Researcher: A glutamate sits among the leucines and isoleucines of a long helix in our target, a Transposase Synechocystis PCC 6803 domain-containing protein from Bacteria candidate phyla.

The target sequence is: MSHKIPIEVRNLVMERIKVDGINANCAATEAGLSPKTVYGWLAKETHKSGVSWAEHNKLKRENKQLKEIIGHITLGMQQTKKN

The starting three-helix minibinder is: SLEAIYEYLDIIRDFITEAKKYIDDDKKSKKILKEMLRSLKKFYKKAKHEDAKEMIETVEKALKLIN

Modelled complex:
Amino acid sequence: MSHKIPIEVRNLVMERIKVDGINANCAATEAGLSPKTVYGWLAKETHKSGVSWAEHNKLKRENKQLKEIIGHITLGMQQTKKN
Amino acid sequence: SLEAIYEYLDIIRDFITEAKKYIDDDKKSKKILKEMLRSLKKFYKKAKHEDAKEMIETVEKALKLIN
Repeated sequence: MSHKIPIEVRNLVMERIKVDGINANCAATEAGLSPKTVYGWLAKETHKSGVSWAEHNKLKRENKQLKEIIGHITLGMQQTKKN
Repeated sequence: SLEAIYEYLDIIRDFITEAKKYIDDDKKSKKILKEMLRSLKKFYKKAKHEDAKEMIETVEKALKLIN
């Protein structure tokens, strides 16, 4: 069975992600949709528009942020053990 | 694939949020790292995304250091 999602719902979900900055997972849940469906929409749009450079830079920034948090947690646990 | 990139971004964003929330709780932070590792490995099996592989190695190293 094909899923036909109204264009109004798709546009709202995309606006939530692009304008409001909501994670795709969360935006999909708000609309009662599978996150995989929304990932597909984003991929198709990025491929057409060439915005992949901006998403690549965001990926690099957020990888770094997560690594810094992991490092902070690790140091905190080791420091507690020594003191 | 671009679909994989967006899925990966969602995964790490969720963990950034959760790790920040519990950063002062050693028990929950360790649990979060273990959950992160499981999620990243499951994703990597499907997508073979190189950033996920690097992050998996980072998390594994961290868990080794804190036992």

Modeller: All structures here are computed, and every verdict on binding is a prediction from a modelled interface, not a measurement. Each mutant is compared with the parent sequence, the best binder so far.

Researcher: What do Ile16→Leu in helix 1 and Leu33→Glu in helix 2 do?

Modeller: They are predicted to be severely damaging. Originally, Ile16 meets the target's Glu62, Gln65, Leu66 and Ile69, and Leu33 its Ile70; the mutant cannot be placed reliably. Burying a charge may be costly, though either mutation could be responsible.

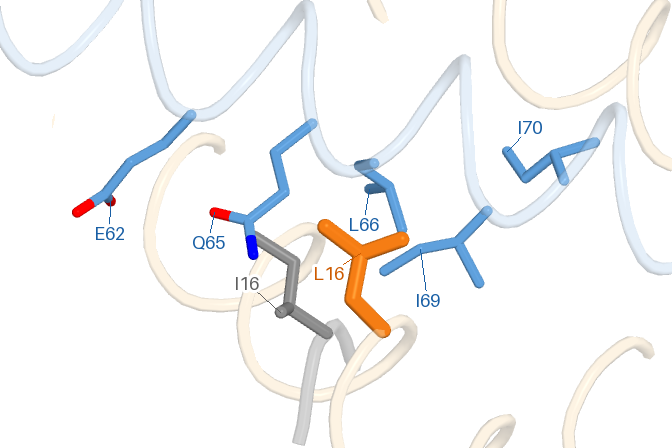
Ile16→Leu is overlaid on the parent's pose near target Leu66 and Ile69, with the old side chain gray, the new orange and target residues blue. Only one of the repeated predictions is pictured each time, with dashes for its possible hydrogen bonds; a bond that most other predictions lack is treated as absent in the text.

Researcher: And Phe15→Leu, in helix 1?

Modeller: It is predicted to be tolerated, without benefit, so the parent sequence stays. Leucine rests against target Leu66, which phenylalanine only grazes, but binder Asp26 loses target Met77.

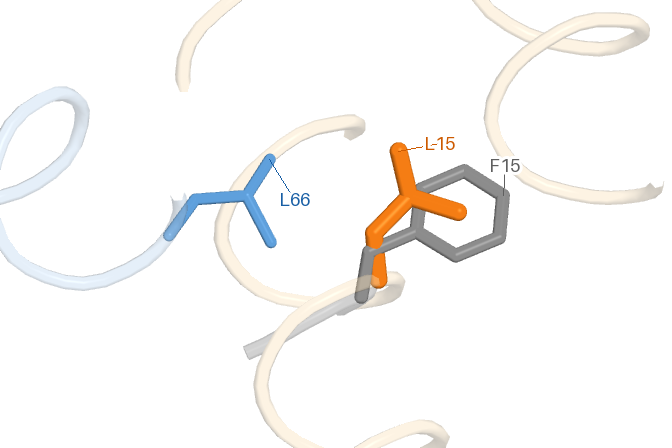
Phe15→Leu appears beside target Leu66.

Researcher: What about Leu2→Pro with Leu9→Arg, early in helix 1?

Modeller: The pair is predicted to strengthen binding and is carried forward. Position 2 keeps target Ala43 but loses Thr46 and His47, while position 9 retains target Leu59. Proline often suits a helix's start, and arginine's long stem can pack like leucine, so either might help.

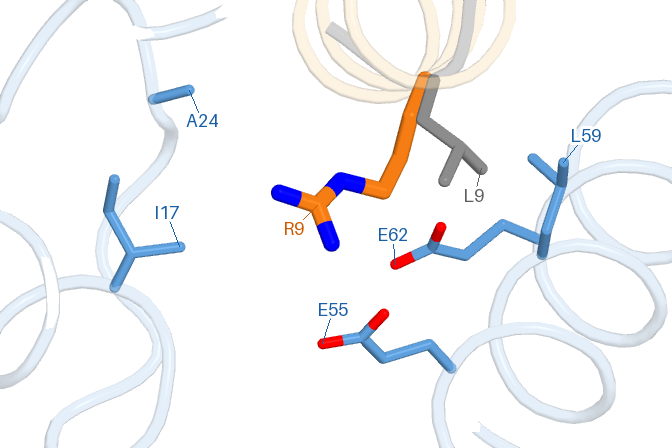
Leu9→Arg is shown with target Ile17, Leu59 and Glu62.

Researcher: How do Arg13→Lys and Phe15→Met fare in that helix?

Modeller: Predicted binding is about unchanged, and neither is kept. Position 13 loses its salt bridge to target Glu62, but binder Arg9 forms one, perhaps compensating. Methionine still covers target Leu66.

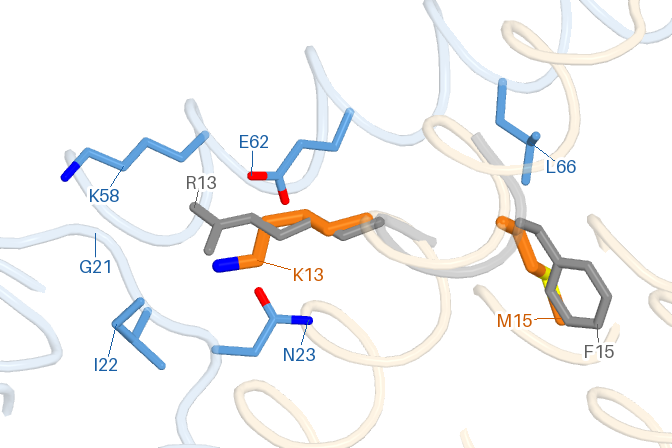
Arg13→Lys and Phe15→Met appear with target Asn23, Glu62 and Leu66.

Researcher: In helix 3, what of Met55→Leu with Ile66→Glu?

Modeller: This mutant is expected to be a weaker binder and is dropped. Position 55 keeps target Lys67 but loses Asn63 and Leu66. Position 66 gives up target Thr74, while its backbone hydrogen-bonds to target Lys81. The lost packing probably outweighs the gains.

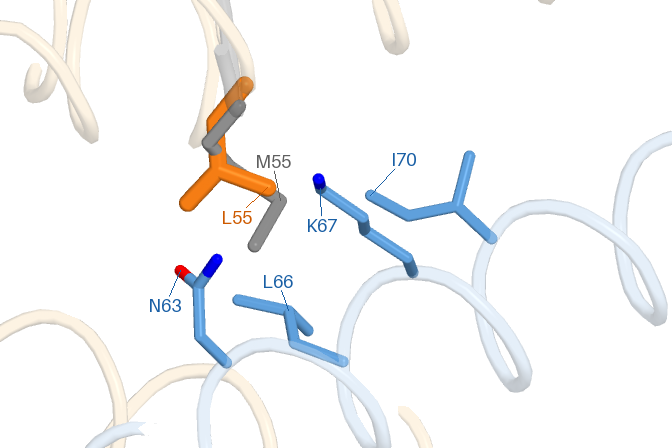
Met55→Leu is shown with target Asn63, Leu66 and Lys67.

Researcher: And Asp26→Glu, in helix 2?

Modeller: It is predicted to be neutral, so aspartate stays. Both acids lie against target Met77, and the extra length apparently adds little.

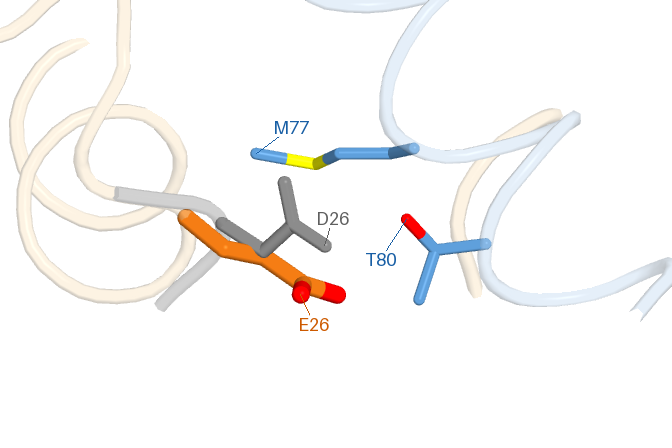
Asp26→Glu appears near target Met77 and Thr80.

Researcher: What follows from Asp51→Gln and Leu65→Val, in helix 3?

Modeller: They are predicted to be tolerated, but are not adopted. Either residue at 51 only skims target Leu59 and Asn63. Valine preserves the contact with target Thr74 and adds Gln78.

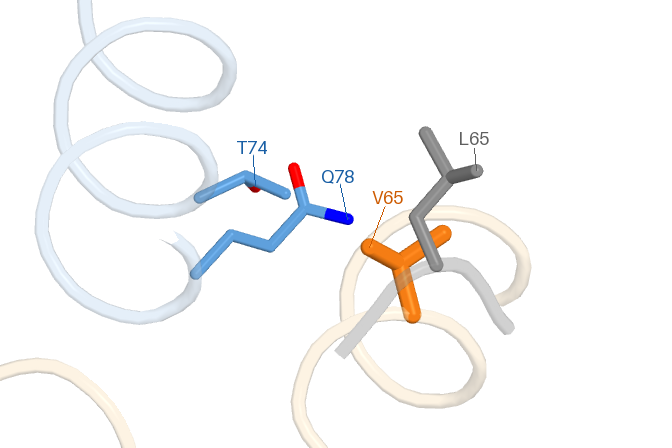
Leu65→Val is shown beside target Thr74 and Gln78.

Researcher: How about Arg9→Lys with Leu33→Phe?

Modeller: Together they are predicted to weaken binding, so the parent sequence stands. Lysine has no lasting contact where arginine meets target Leu59. Position 33 moves from target Ile70 to Ile73 and Met77, and the binder shifts, possibly to accommodate the ring.

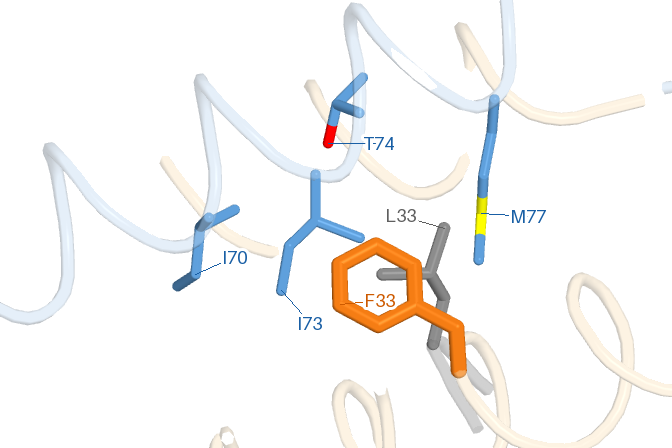
Leu33→Phe appears near target Ile70, Ile73 and Met77, with the old binder overlaid on the new pose.

Researcher: And Ile5→Phe in helix 1 with Ala62→Ser in helix 3?

Modeller: They are predicted to be advantageous, and both join the parent sequence. Isoleucine hardly reaches target Leu59, whereas phenylalanine nestles among target Val51, Glu55, His56 and Leu59. Serine turns a marginal contact with target Thr74 into a hydrogen bond. Both plausibly contribute.

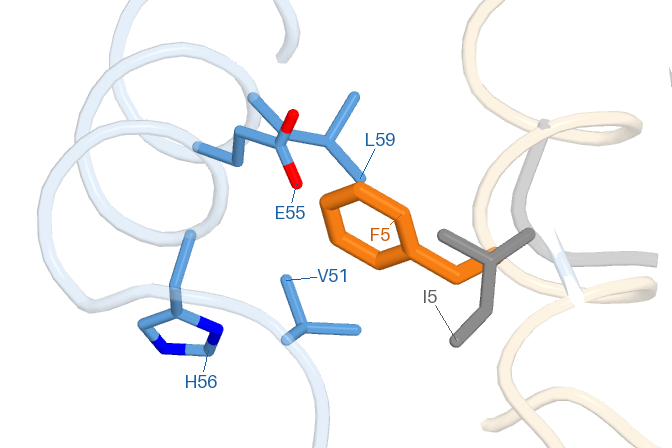
Ile5→Phe is shown among target Val51, Glu55, His56 and Leu59.

Researcher: What does Glu54→Asp do in helix 3?

Modeller: It is expected to bind about equally well and is not kept. The shorter acid loses packing against target Lys67 but preserves their salt bridge, which may be what matters.

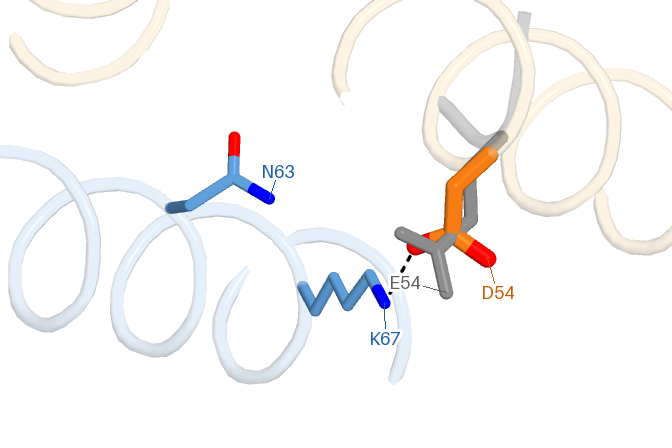
Glu54→Asp appears with target Asn63 and Lys67.

Researcher: What about Phe5→Leu with Leu33→Ile?

Modeller: This combination is predicted to be damaging and is set aside. Position 5 loses target His56, and position 33 again trades target Ile70 for Ile73 and Met77. Both remain hydrophobic, suggesting that shape matters too.

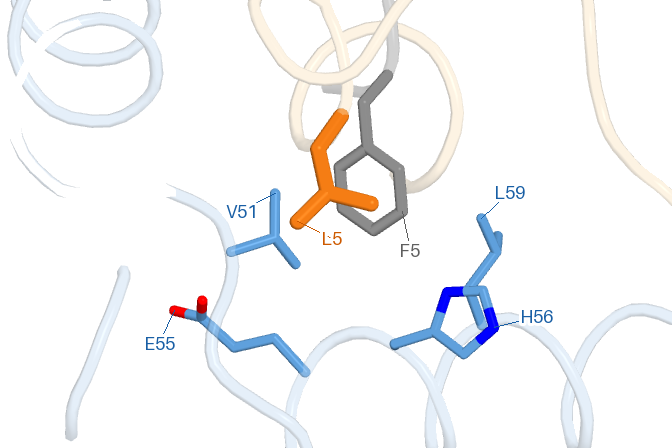
Phe5→Leu is shown with target Val51, Glu55, His56 and Leu59.

Researcher: And Glu7→Gln, in helix 1?

Modeller: Predicted binding hardly changes, and glutamate stays. Neither side chain holds a consistent target contact in this comparison.

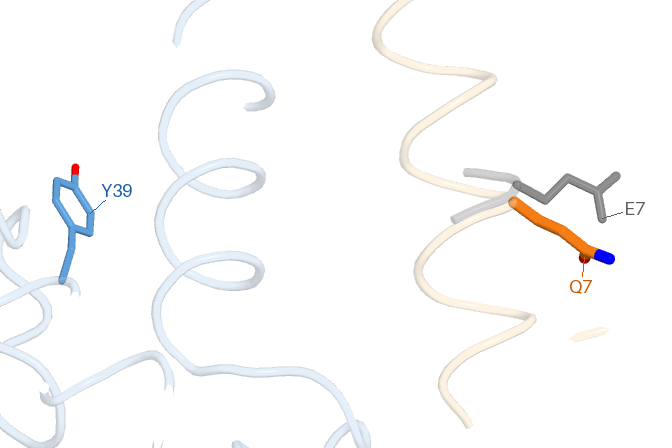
Glu7→Gln appears near target Tyr39.

Researcher: How do Ile12→Val and Arg13→Gln fare, midway along helix 1?

Modeller: The mutant is expected to be a stronger binder and becomes the parent sequence. Valine keeps target Glu62 and Leu66. Glutamine replaces the salt bridge to target Glu62 with a hydrogen bond, and also bonds to the target backbone at Gly21 and Asn23. Removing a positive charge near target Lys58 may help too, although the mutations' effects cannot be separated.

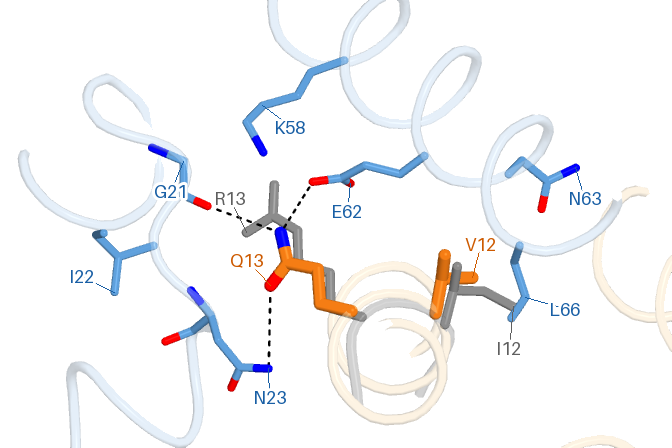
Ile12→Val and Arg13→Gln are shown with target Gly21, Asn23, Lys58, Glu62 and Leu66.

Researcher: And Ala19→Gly, further along?

Modeller: It is predicted to strengthen binding and is retained. Both residues merely brush target Ile69 and Ile73, so the contacts do not explain the gain.

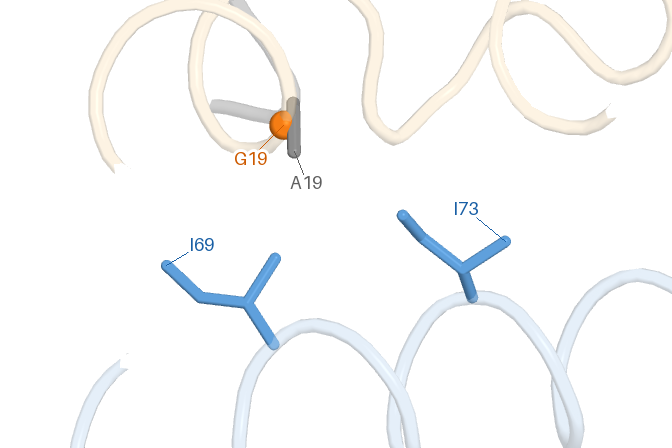
Ala19→Gly appears near target Ile69 and Ile73.

Researcher: What of Tyr6→Met with Phe15→Leu, both in helix 1?

Modeller: They are predicted to weaken binding greatly and are discarded. Tyrosine lies against target Ile17, Leu42 and Glu55 and hydrogen-bonds to target Lys18 and Glu55; methionine sustains none of this. Position 15 still meets target Leu66, and leucine alone is tolerated there in the starting binder, so the tyrosine's loss is the likelier cause.

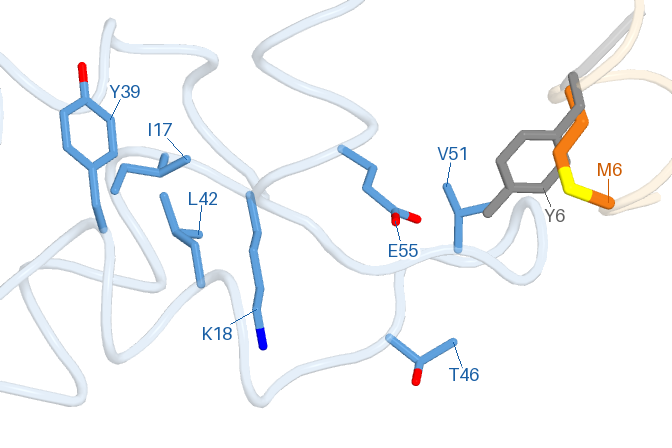
Tyr6→Met is shown with target Ile17, Lys18, Leu42 and Glu55.

Researcher: And Phe5→Tyr with Arg9→Tyr?

Modeller: This mutant is expected to be a far weaker binder, and neither mutation is kept. Position 5 gains a hydrogen bond to the backbone of target Glu55 but loses Val51 and His56. Arg9 by now bonds to the target backbone at Ile17 and Ile22; tyrosine forfeits those bonds and lies along target Lys58, Leu59 and Glu62. Either loss could matter.

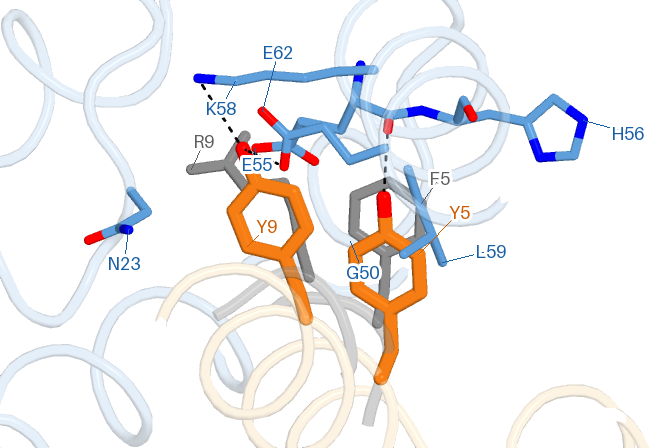
Phe5→Tyr and Arg9→Tyr appear with target Glu55, His56, Lys58, Leu59 and Glu62.

Researcher: Which design is best overall?

Modeller: The one carrying Leu2→Pro, Ile5→Phe, Leu9→Arg, Ile12→Val, Arg13→Gln, Ala19→Gly and Ala62→Ser. It is predicted to bind far more strongly than the start, with a confidently modelled interface.

Its sequence is: SPEAFYEYRDIVQDFITEGKKYIDDDKKSKKILKEMLRSLKKFYKKAKHEDAKEMIETVEKSLKLIN

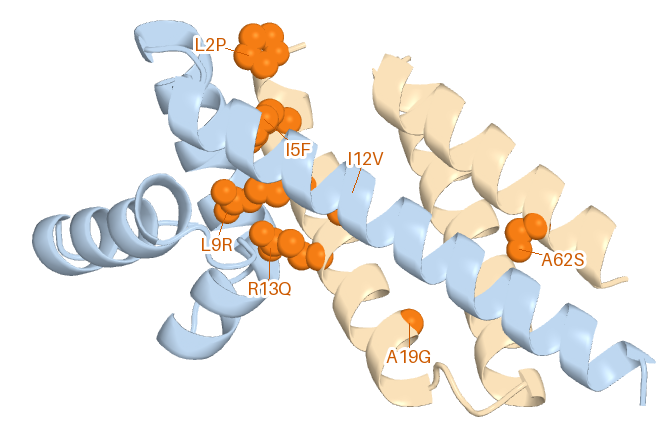
The final complex shows the target in pale blue and the binder in pale orange, with side chains that differ from the start as orange spheres.

Researcher: So what does this target want from a binder?

Modeller: On helix 1, the predictions favor phenylalanine at 5, against target Val51 and His56, and tyrosine at 6, for both packing and hydrogen bonding. They favor arginine at 9 and neutral glutamine at 13, which join binder Asp10 in bonding to the target backbone in and around its Gly21 to Asn23 loop.

Along the target's long helix, they favor hydrophobic side chains at binder positions 12, 15, 16, 33, 55 and 66, with a small hydroxyl at 62 facing target Thr74 and either acid at 54 facing target Lys67. Glycine is preferred to alanine at 19, for unclear reasons.

They argue against acids at binder positions 33 and 66, replacements that pull 33 away from target Ile70, and losing the hydrogen bonds at 6 and 9. Most of these preferences come from paired mutations, so each residue's share remains an inference.